The target was L-rhamnose mutarotase from Actinomycetes, an enzyme that interconverts the anomers of L-rhamnose.

Target sequence: MSGGAGPGEQVCHLYRLRPGAEAEYERRHARVWPELSALLDEAGIYDYHIYRRDLLLICVLRTRWGHAHAGAVTGSSDVQARWTASLAGLFAEIADADGEPLWAYPVFHHPGHPPP

Starting nanobody (VHH): QVQLVESGGGVVQPGRSLRLSCAASGFTLSSRFMGWYRQAPGKQRELVARIFGGDGYTNYADSVKGRFTISRDNSKNTMYLQMNSLKPEDTAVYYCAAWQFNLFLPVNSYWGQGTQVTVSS

Computed backbone of the complex, before any changes:
Amino acid sequence: MSGGAGPGEQVCHLYRLRPGAEAEYERRHARVWPELSALLDEAGIYDYHIYRRDLLLICVLRTRWGHAHAGAVTGSSDVQARWTASLAGLFAEIADADGEPLWAYPVFHHPGHPPP
Amino acid sequence: QVQLVESGGGVVQPGRSLRLSCAASGFTLSSRFMGWYRQAPGKQRELVARIFGGDGYTNYADSVKGRFTISRDNSKNTMYLQMNSLKPEDTAVYYCAAWQFNLFLPVNSYWGQGTQVTVSS
Repeated sequence: MSGGAGPGEQVCHLYRLRPGAEAEYERRHARVWPELSALLDEAGIYDYHIYRRDLLLICVLRTRWGHAHAGAVTGSSDVQARWTASLAGLFAEIADADGEPLWAYPVFHHPGHPPP
Repeated sequence: QVQLVESGGGVVQPGRSLRLSCAASGFTLSSRFMGWYRQAPGKQRELVARIFGGDGYTNYADSVKGRFTISRDNSKNTMYLQMNSLKPEDTAVYYCAAWQFNLFLPVNSYWGQGTQVTVSS
């Protein structure tokens, strides 16, 4: 098993919100802290999308320098710790029944020809 | 260094109670998700209960609802599992876990080494 996604690889993980946390979650992401945006750039995180269906969050992102590097940068950041702490109370589920991250695995990819 | 140490396991008769403890060192539990998992021989590990250290929000497996209570004491950096009305099917090794929660990337988990609970007449 690899130790994580490499540069440019897309990853997808899931979370579940507590009942009633939906509006506050969306409000918090309508305008994130400027220092958070700077941290994501420093970590090489890009094409970062979060989708919500009811309580399910679907988090999709890529990393310029790989998952391990992004993890080291964000993991040592006070900005990340404060952002996570300020939102942690909104979540009901952050790991599966085995205690592992809620990974979604790729099944199909059609690169196609994106528009100019 | 992060360490989680379980204690409080033992052999008890059906219908009795046990209280498990999970002492944490190397990080504080007050802002973390924590949980108890269990594994019987030859079976997959399964969630028993989770708690958020900040506000005490809890989540339980259906099989233990009403019988087990997860709690924490942030001043002792310790998580607990009060297990009442124990049944033979609760027999397992119980593990505590904690997560270094980072919203941008998958959380890393830390695991204790387990404590045996045996429920038999």

The site on the target combined strand residues such as Y15, helical residues such as T74, Q80 and A88, and loops carrying R18 and the stretch from F91 to W103. Numbering is sequential along each chain, not by an antibody scheme. The structures and binding effects described here, however plausible, were computed rather than measured.

## Mutant 1: Y57F+N102I

The binder bearing Y57F+N102I was predicted to fall far short of the starting design. In CDR2, Y57 had rested against target R18 and A92, while N102 in CDR3 had hydrogen-bonded to target T74 and Y15. Both substitutions removed polar groups, a possible cause, but the mutant could not be placed reliably.

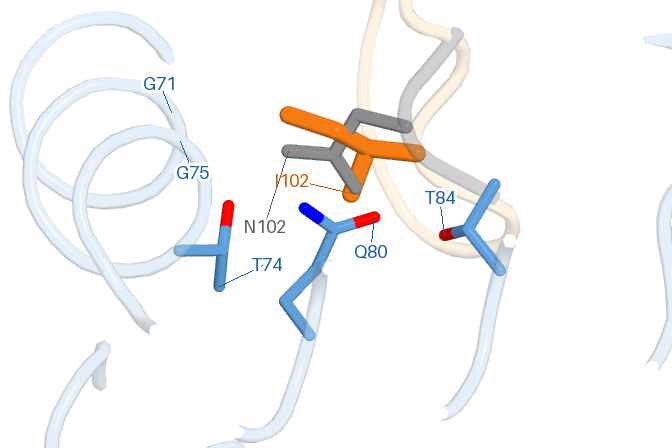
N102I near target T74, Q80 and T84, with the old side chain gray, the new one orange and target residues blue. Throughout, dashed lines are the polar contacts of just the one model drawn; the discussion ignores those that don't recur across predictions.

## Mutant 2: D55S+Y57R

With D55S+Y57R, engagement with the target was expected to be severely impaired. D55 in CDR2 had formed a salt bridge with target R18. No dependable pose emerged, but removing the acid and adding a positive charge nearby may have turned attraction into repulsion.

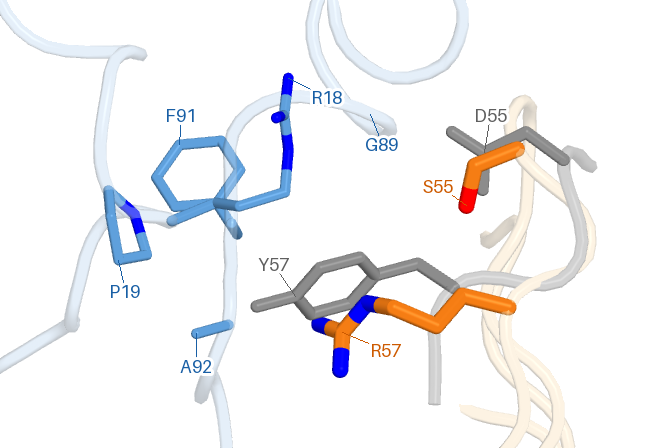
D55S+Y57R near target R18, P19 and A92.

## Mutant 3: F101Y+N102Q

In silico, the F101Y+N102Q variant's affinity declined sharply from the start. F101 in CDR3 had nestled among target Y15, T84, A88, F91 and I94. A hydroxyl may suit that largely nonpolar patch poorly, and a longer amide at 102 may miss target T74, though the new pose was uncertain.

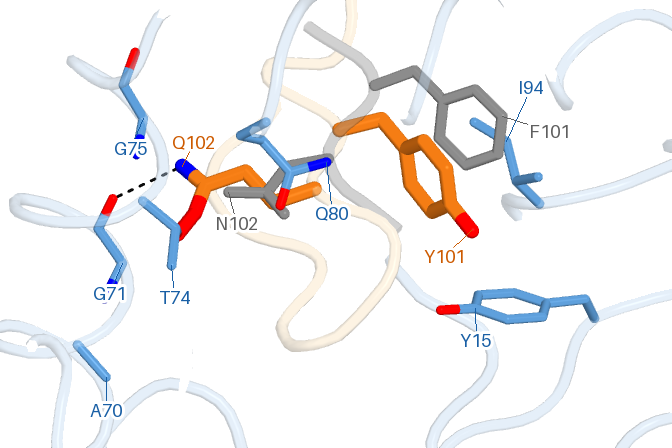
F101Y+N102Q near target Y15, T74, Q80 and I94.

## Mutant 4: F101Y+P106Q

The F101Y+P106Q form was modelled to grip less tightly than the starting design. P106 in CDR3 had lain against target P101 and W103. Glutamine traded its rigid, nonpolar ring for a flexible, polar chain. Either substitution could have been responsible, and no trustworthy pose separated them.

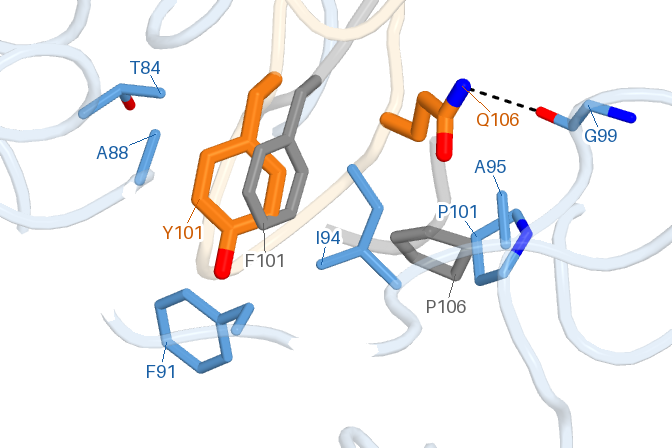
F101Y+P106Q near target F91, I94 and P101.

## Mutant 5: F101L

The binder bearing F101L outperformed the start in the predictions and became the best design so far. Leucine kept the contacts with target T84, A88 and I94 but gave up Y15 and F91. A smaller hydrophobic side chain may have fitted more comfortably, although the contacts alone did not explain the gain.

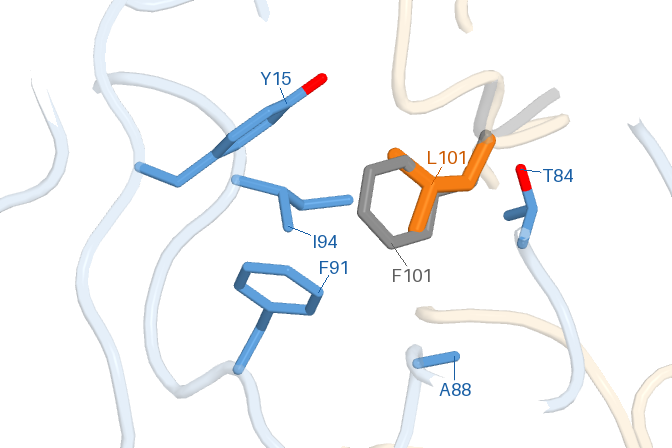
F101L among target Y15, T84, A88, F91 and I94.

## Mutant 6: W99Q+Q100K

Adding W99Q+Q100K in CDR3 was expected to enhance engagement, and both were carried forward. Like the tryptophan, Q99 touched target I94 and hydrogen-bonded to the G99 backbone, though it lost A95. Binder position 100 had no stable contact before or after.

Elsewhere, binder S109 and W111 gained hydrogen bonds to target E100 and binder L47 settled against target A97, while binder L103 lost its bond to target T84. Less bulk at 99 may have eased the target loop's approach, but neither substitution was tested alone.

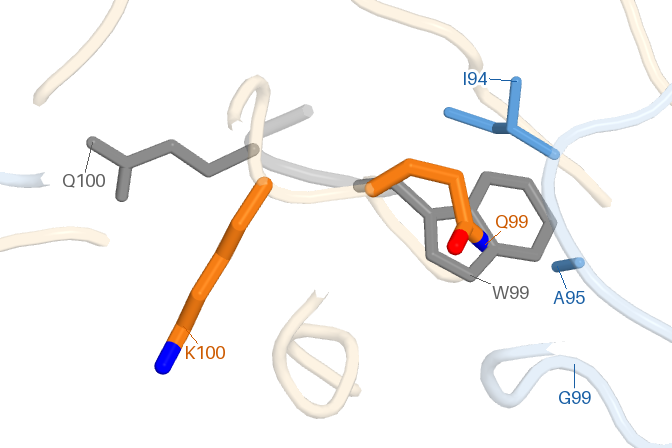
W99Q+Q100K near target I94, A95 and G99.

## Mutant 7: N102Q+S109T

The computed affinity of N102Q+S109T declined relative to the best design so far. Q102 lost the hydrogen bond to target T74 and only grazed Y15, Q80 and T84. Later in CDR3, T109 kept serine's bond to the target G99 backbone, but both it and binder W111 lost their bonds to target E100. Even conservative changes in length or branching may have upset polar geometry.

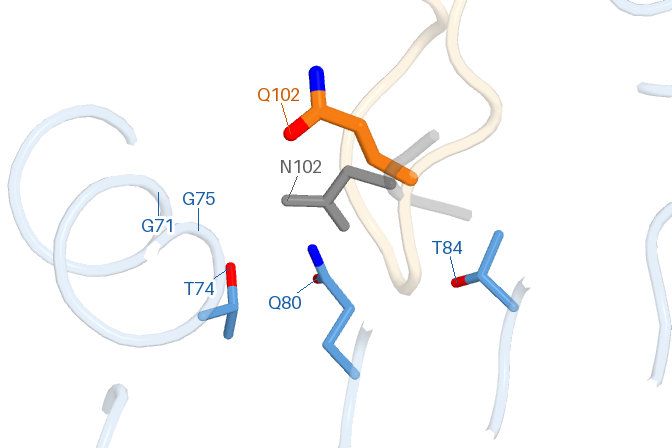
N102Q near target T74, Q80 and T84.

## Mutant 8: F52H+S109D

The F52H+S109D form was predicted to hold the target far less tightly than the best design so far. In CDR2, H52 preserved the contact with target A88. D109, however, lost the bonds to target G99 and E100, and binder W111 also let go of E100. Repulsion between aspartate and this acidic loop was a plausible cause.

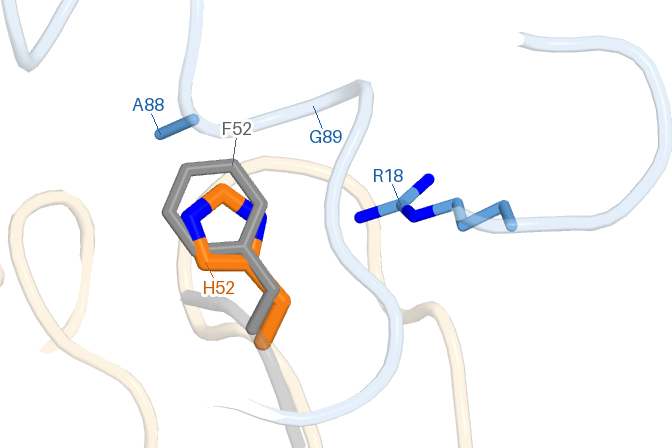
F52H near target R18, A88 and G89.

## Mutant 9: F104G+S109R

The binder bearing F104G+S109R greatly underperformed the best design so far in modelling, with no reliable pose. F104 in CDR3 had sat among target L36, L40, Y48, T74, Q80 and W83. Glycine would leave that pocket empty and loosen the loop, while arginine at 109 might crowd target G99 and E100.

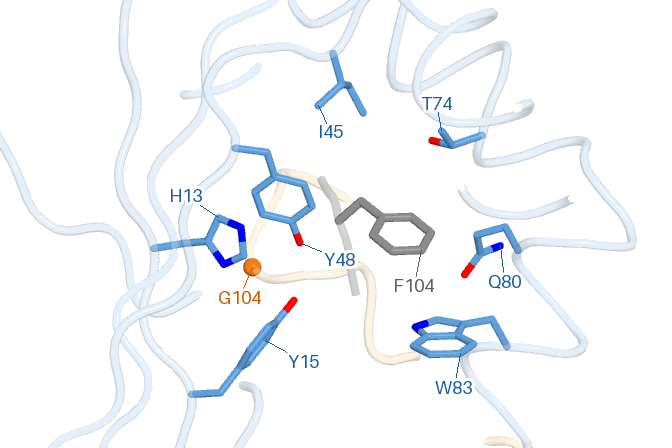
F104G laid onto the earlier design's pose, near target Y48, T74, Q80 and W83.

## Mutant 10: D55Y+P106Y

With D55Y+P106Y, predicted engagement fell far below that of the best design so far. D55 had paired with target R18, and P106 had fitted against target H13, P101 and W103. Lost charge or excess bulk could explain the result, but the new contacts were unresolved.

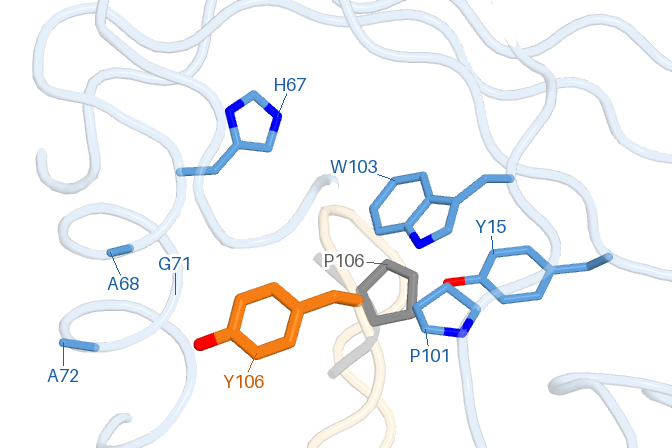
P106Y near target Y15, H67, P101 and W103.

## Mutant 11: F52Y+L105P+N108K

In silico, the affinity of F52Y+L105P+N108K improved over the best design so far, and all three were kept. Y52 still leaned on target A88. In CDR3, L105 had contacted target I45, L61, H67 and A70, whereas P105 merely brushed G71. K108 lost asparagine's contact with target E100.

The gains lay elsewhere: binder L101 reached target Y15 and F91, and binder N102 switched its hydrogen bond from target T74 to Q80. Binder F104 now faced target V11, L61, T63, H67 and W103. Proline may have reshaped CDR3 favorably, although its contribution was not isolated.

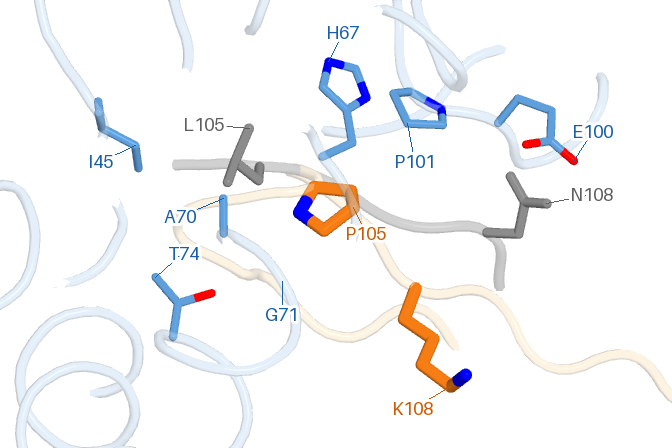
L105P+N108K near target H67, A70, G71 and E100.

## Mutant 12: F104N+P106Q

The F104N+P106Q form had a much weaker predicted grip than the new best design. N104 left phenylalanine's pocket and only skimmed target I45, A70, G71 and T74. Q106 exchanged target H13, Y15, P101 and W103 for G71 and a bond to the G3 backbone. Polar amides seemed poor replacements for rings packed against hydrophobic and aromatic surfaces.

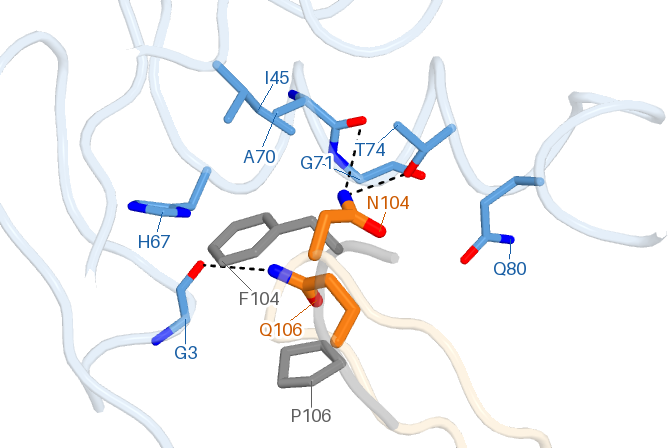
F104N+P106Q near target G3, I45, G71 and T74.

## Mutant 13: F104I

The binder bearing F104I was computed to perform far worse than the best design so far. I104 contacted target L36, L40 and Y48 instead of the pocket around L61 and W103, and binder L101 lost target Y15, F91 and I94. This single substitution suggested that hydrophobicity was not enough, and that the ring's size or flatness mattered.

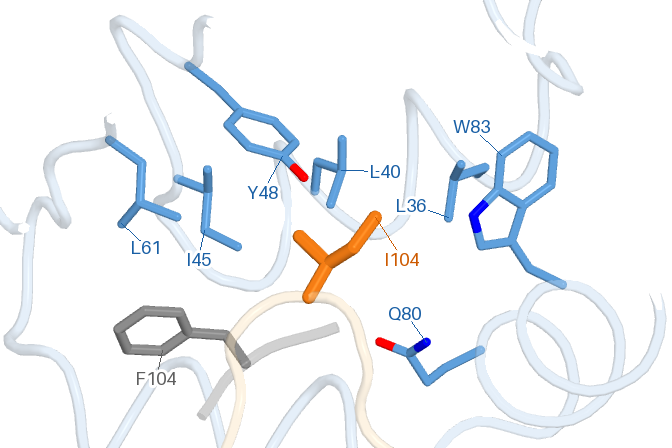
F104I among target L36, L40, Y48 and L61.

## Mutant 14: D55L+P106L

Taking on D55L+P106L was expected to impair engagement greatly relative to the best design so far, and gave no credible pose. Leucine at 55 could not form the salt bridge to target R18. At 106, it may have relaxed the loop shape that had held proline against target H13, Y15, P101 and W103.

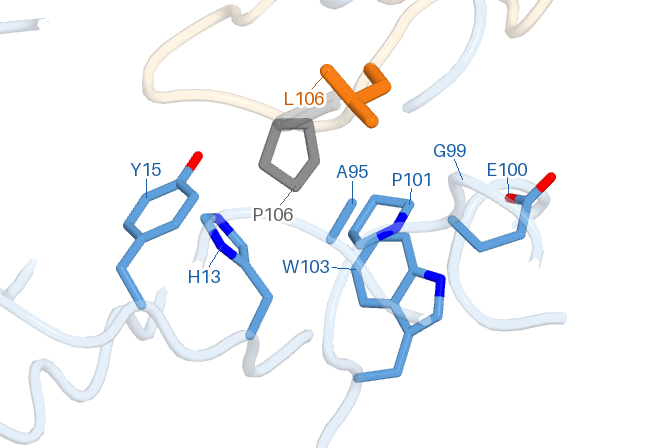
P106L near target H13, Y15, P101 and W103.

## Mutant 15: Y52S+L101Y

The modelled affinity of Y52S+L101Y dropped steeply from the best design so far. Serine removed the ring that had touched target A88, while tyrosine added bulk and polarity where L101 had met target Y15, F91 and I94. Either could have hurt, and the pose was too uncertain to say which.

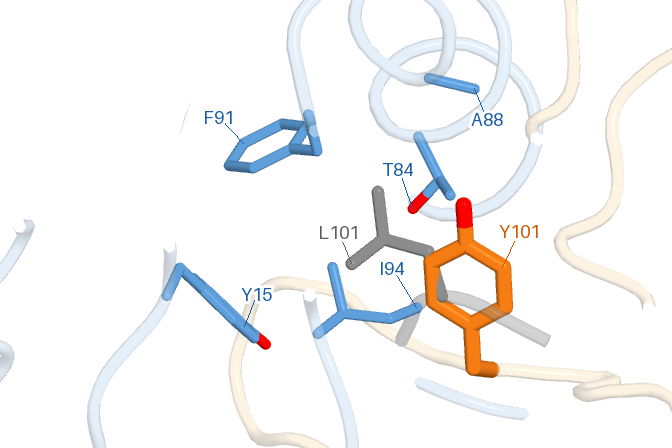
L101Y near target Y15, F91 and I94.

## Mutant 16: R50G+N59D+K100A

The R50G+N59D+K100A form was predicted to grip far less tightly than the best design so far. In CDR2, R50 had lain against target A92 and bonded to its backbone, and N59 had grazed it. Neither replacement held a contact. A100, like the lysine, only brushed target I94. The binder shifted, and its CDR1 residue F33 lost target A88, F91 and I94, perhaps because R50 had helped orient it.

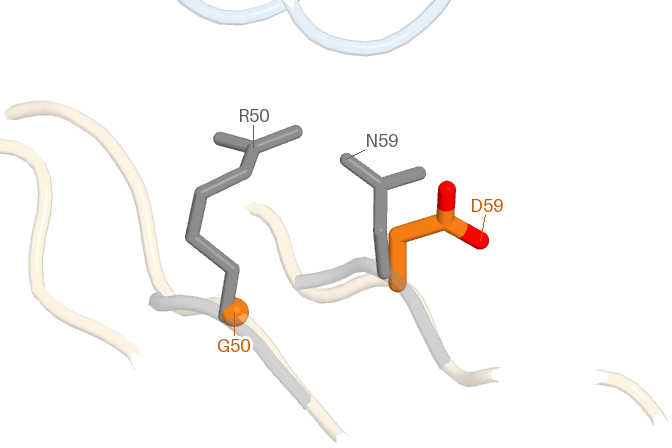
R50G+N59D with the old binder laid onto the new pose and no target residue near enough to draw.

## The final design

Mutant 11 was the best overall, carrying F52Y+W99Q+Q100K+F101L+L105P+N108K. It was predicted to bind far better than the start, through a confidently modelled interface.

Final sequence: QVQLVESGGGVVQPGRSLRLSCAASGFTLSSRFMGWYRQAPGKQRELVARIYGGDGYTNYADSVKGRFTISRDNSKNTMYLQMNSLKPEDTAVYYCAAQKLNLFPPVKSYWGQGTQVTVSS

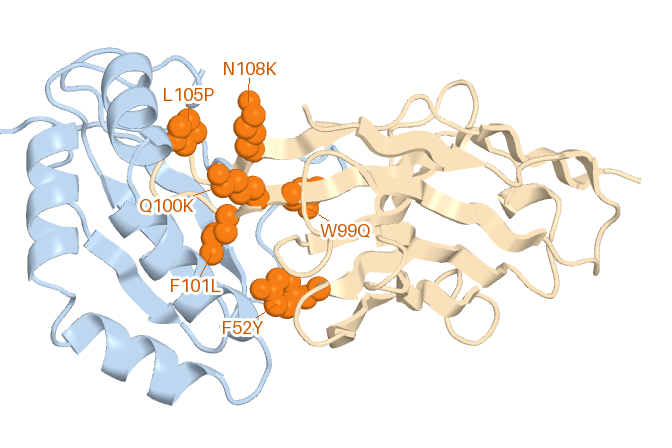
The final complex, with the target pale blue, the binder pale orange and side chains that differ from the start as orange spheres.

The predictions favored an interface carried mainly by CDR3: leucine at 101 against target A88, F91 and I94, phenylalanine at 104 in the pocket by target L61 and W103, and proline at 106 against target H13, Y15 and P101. Small, neutral polar residues supplied hydrogen bonds, from binder N102 to target Q80 and from binder S109 to target G99. Glutamine at 99 and proline at 105 arrived in favorable combinations. Outside CDR3, the favored design paired binder D55 with target R18 and binder R50 with target A92, supported by aromatics at binder positions 33, 52 and 57.

The predictions disfavored losing the ring at 104, the acid at 55 or the proline at 106, as well as tyrosine at 101, larger residues at 102 and charge at 109. Only F101L and F104I were tested alone, so the other preferences were inferred from combined substitutions.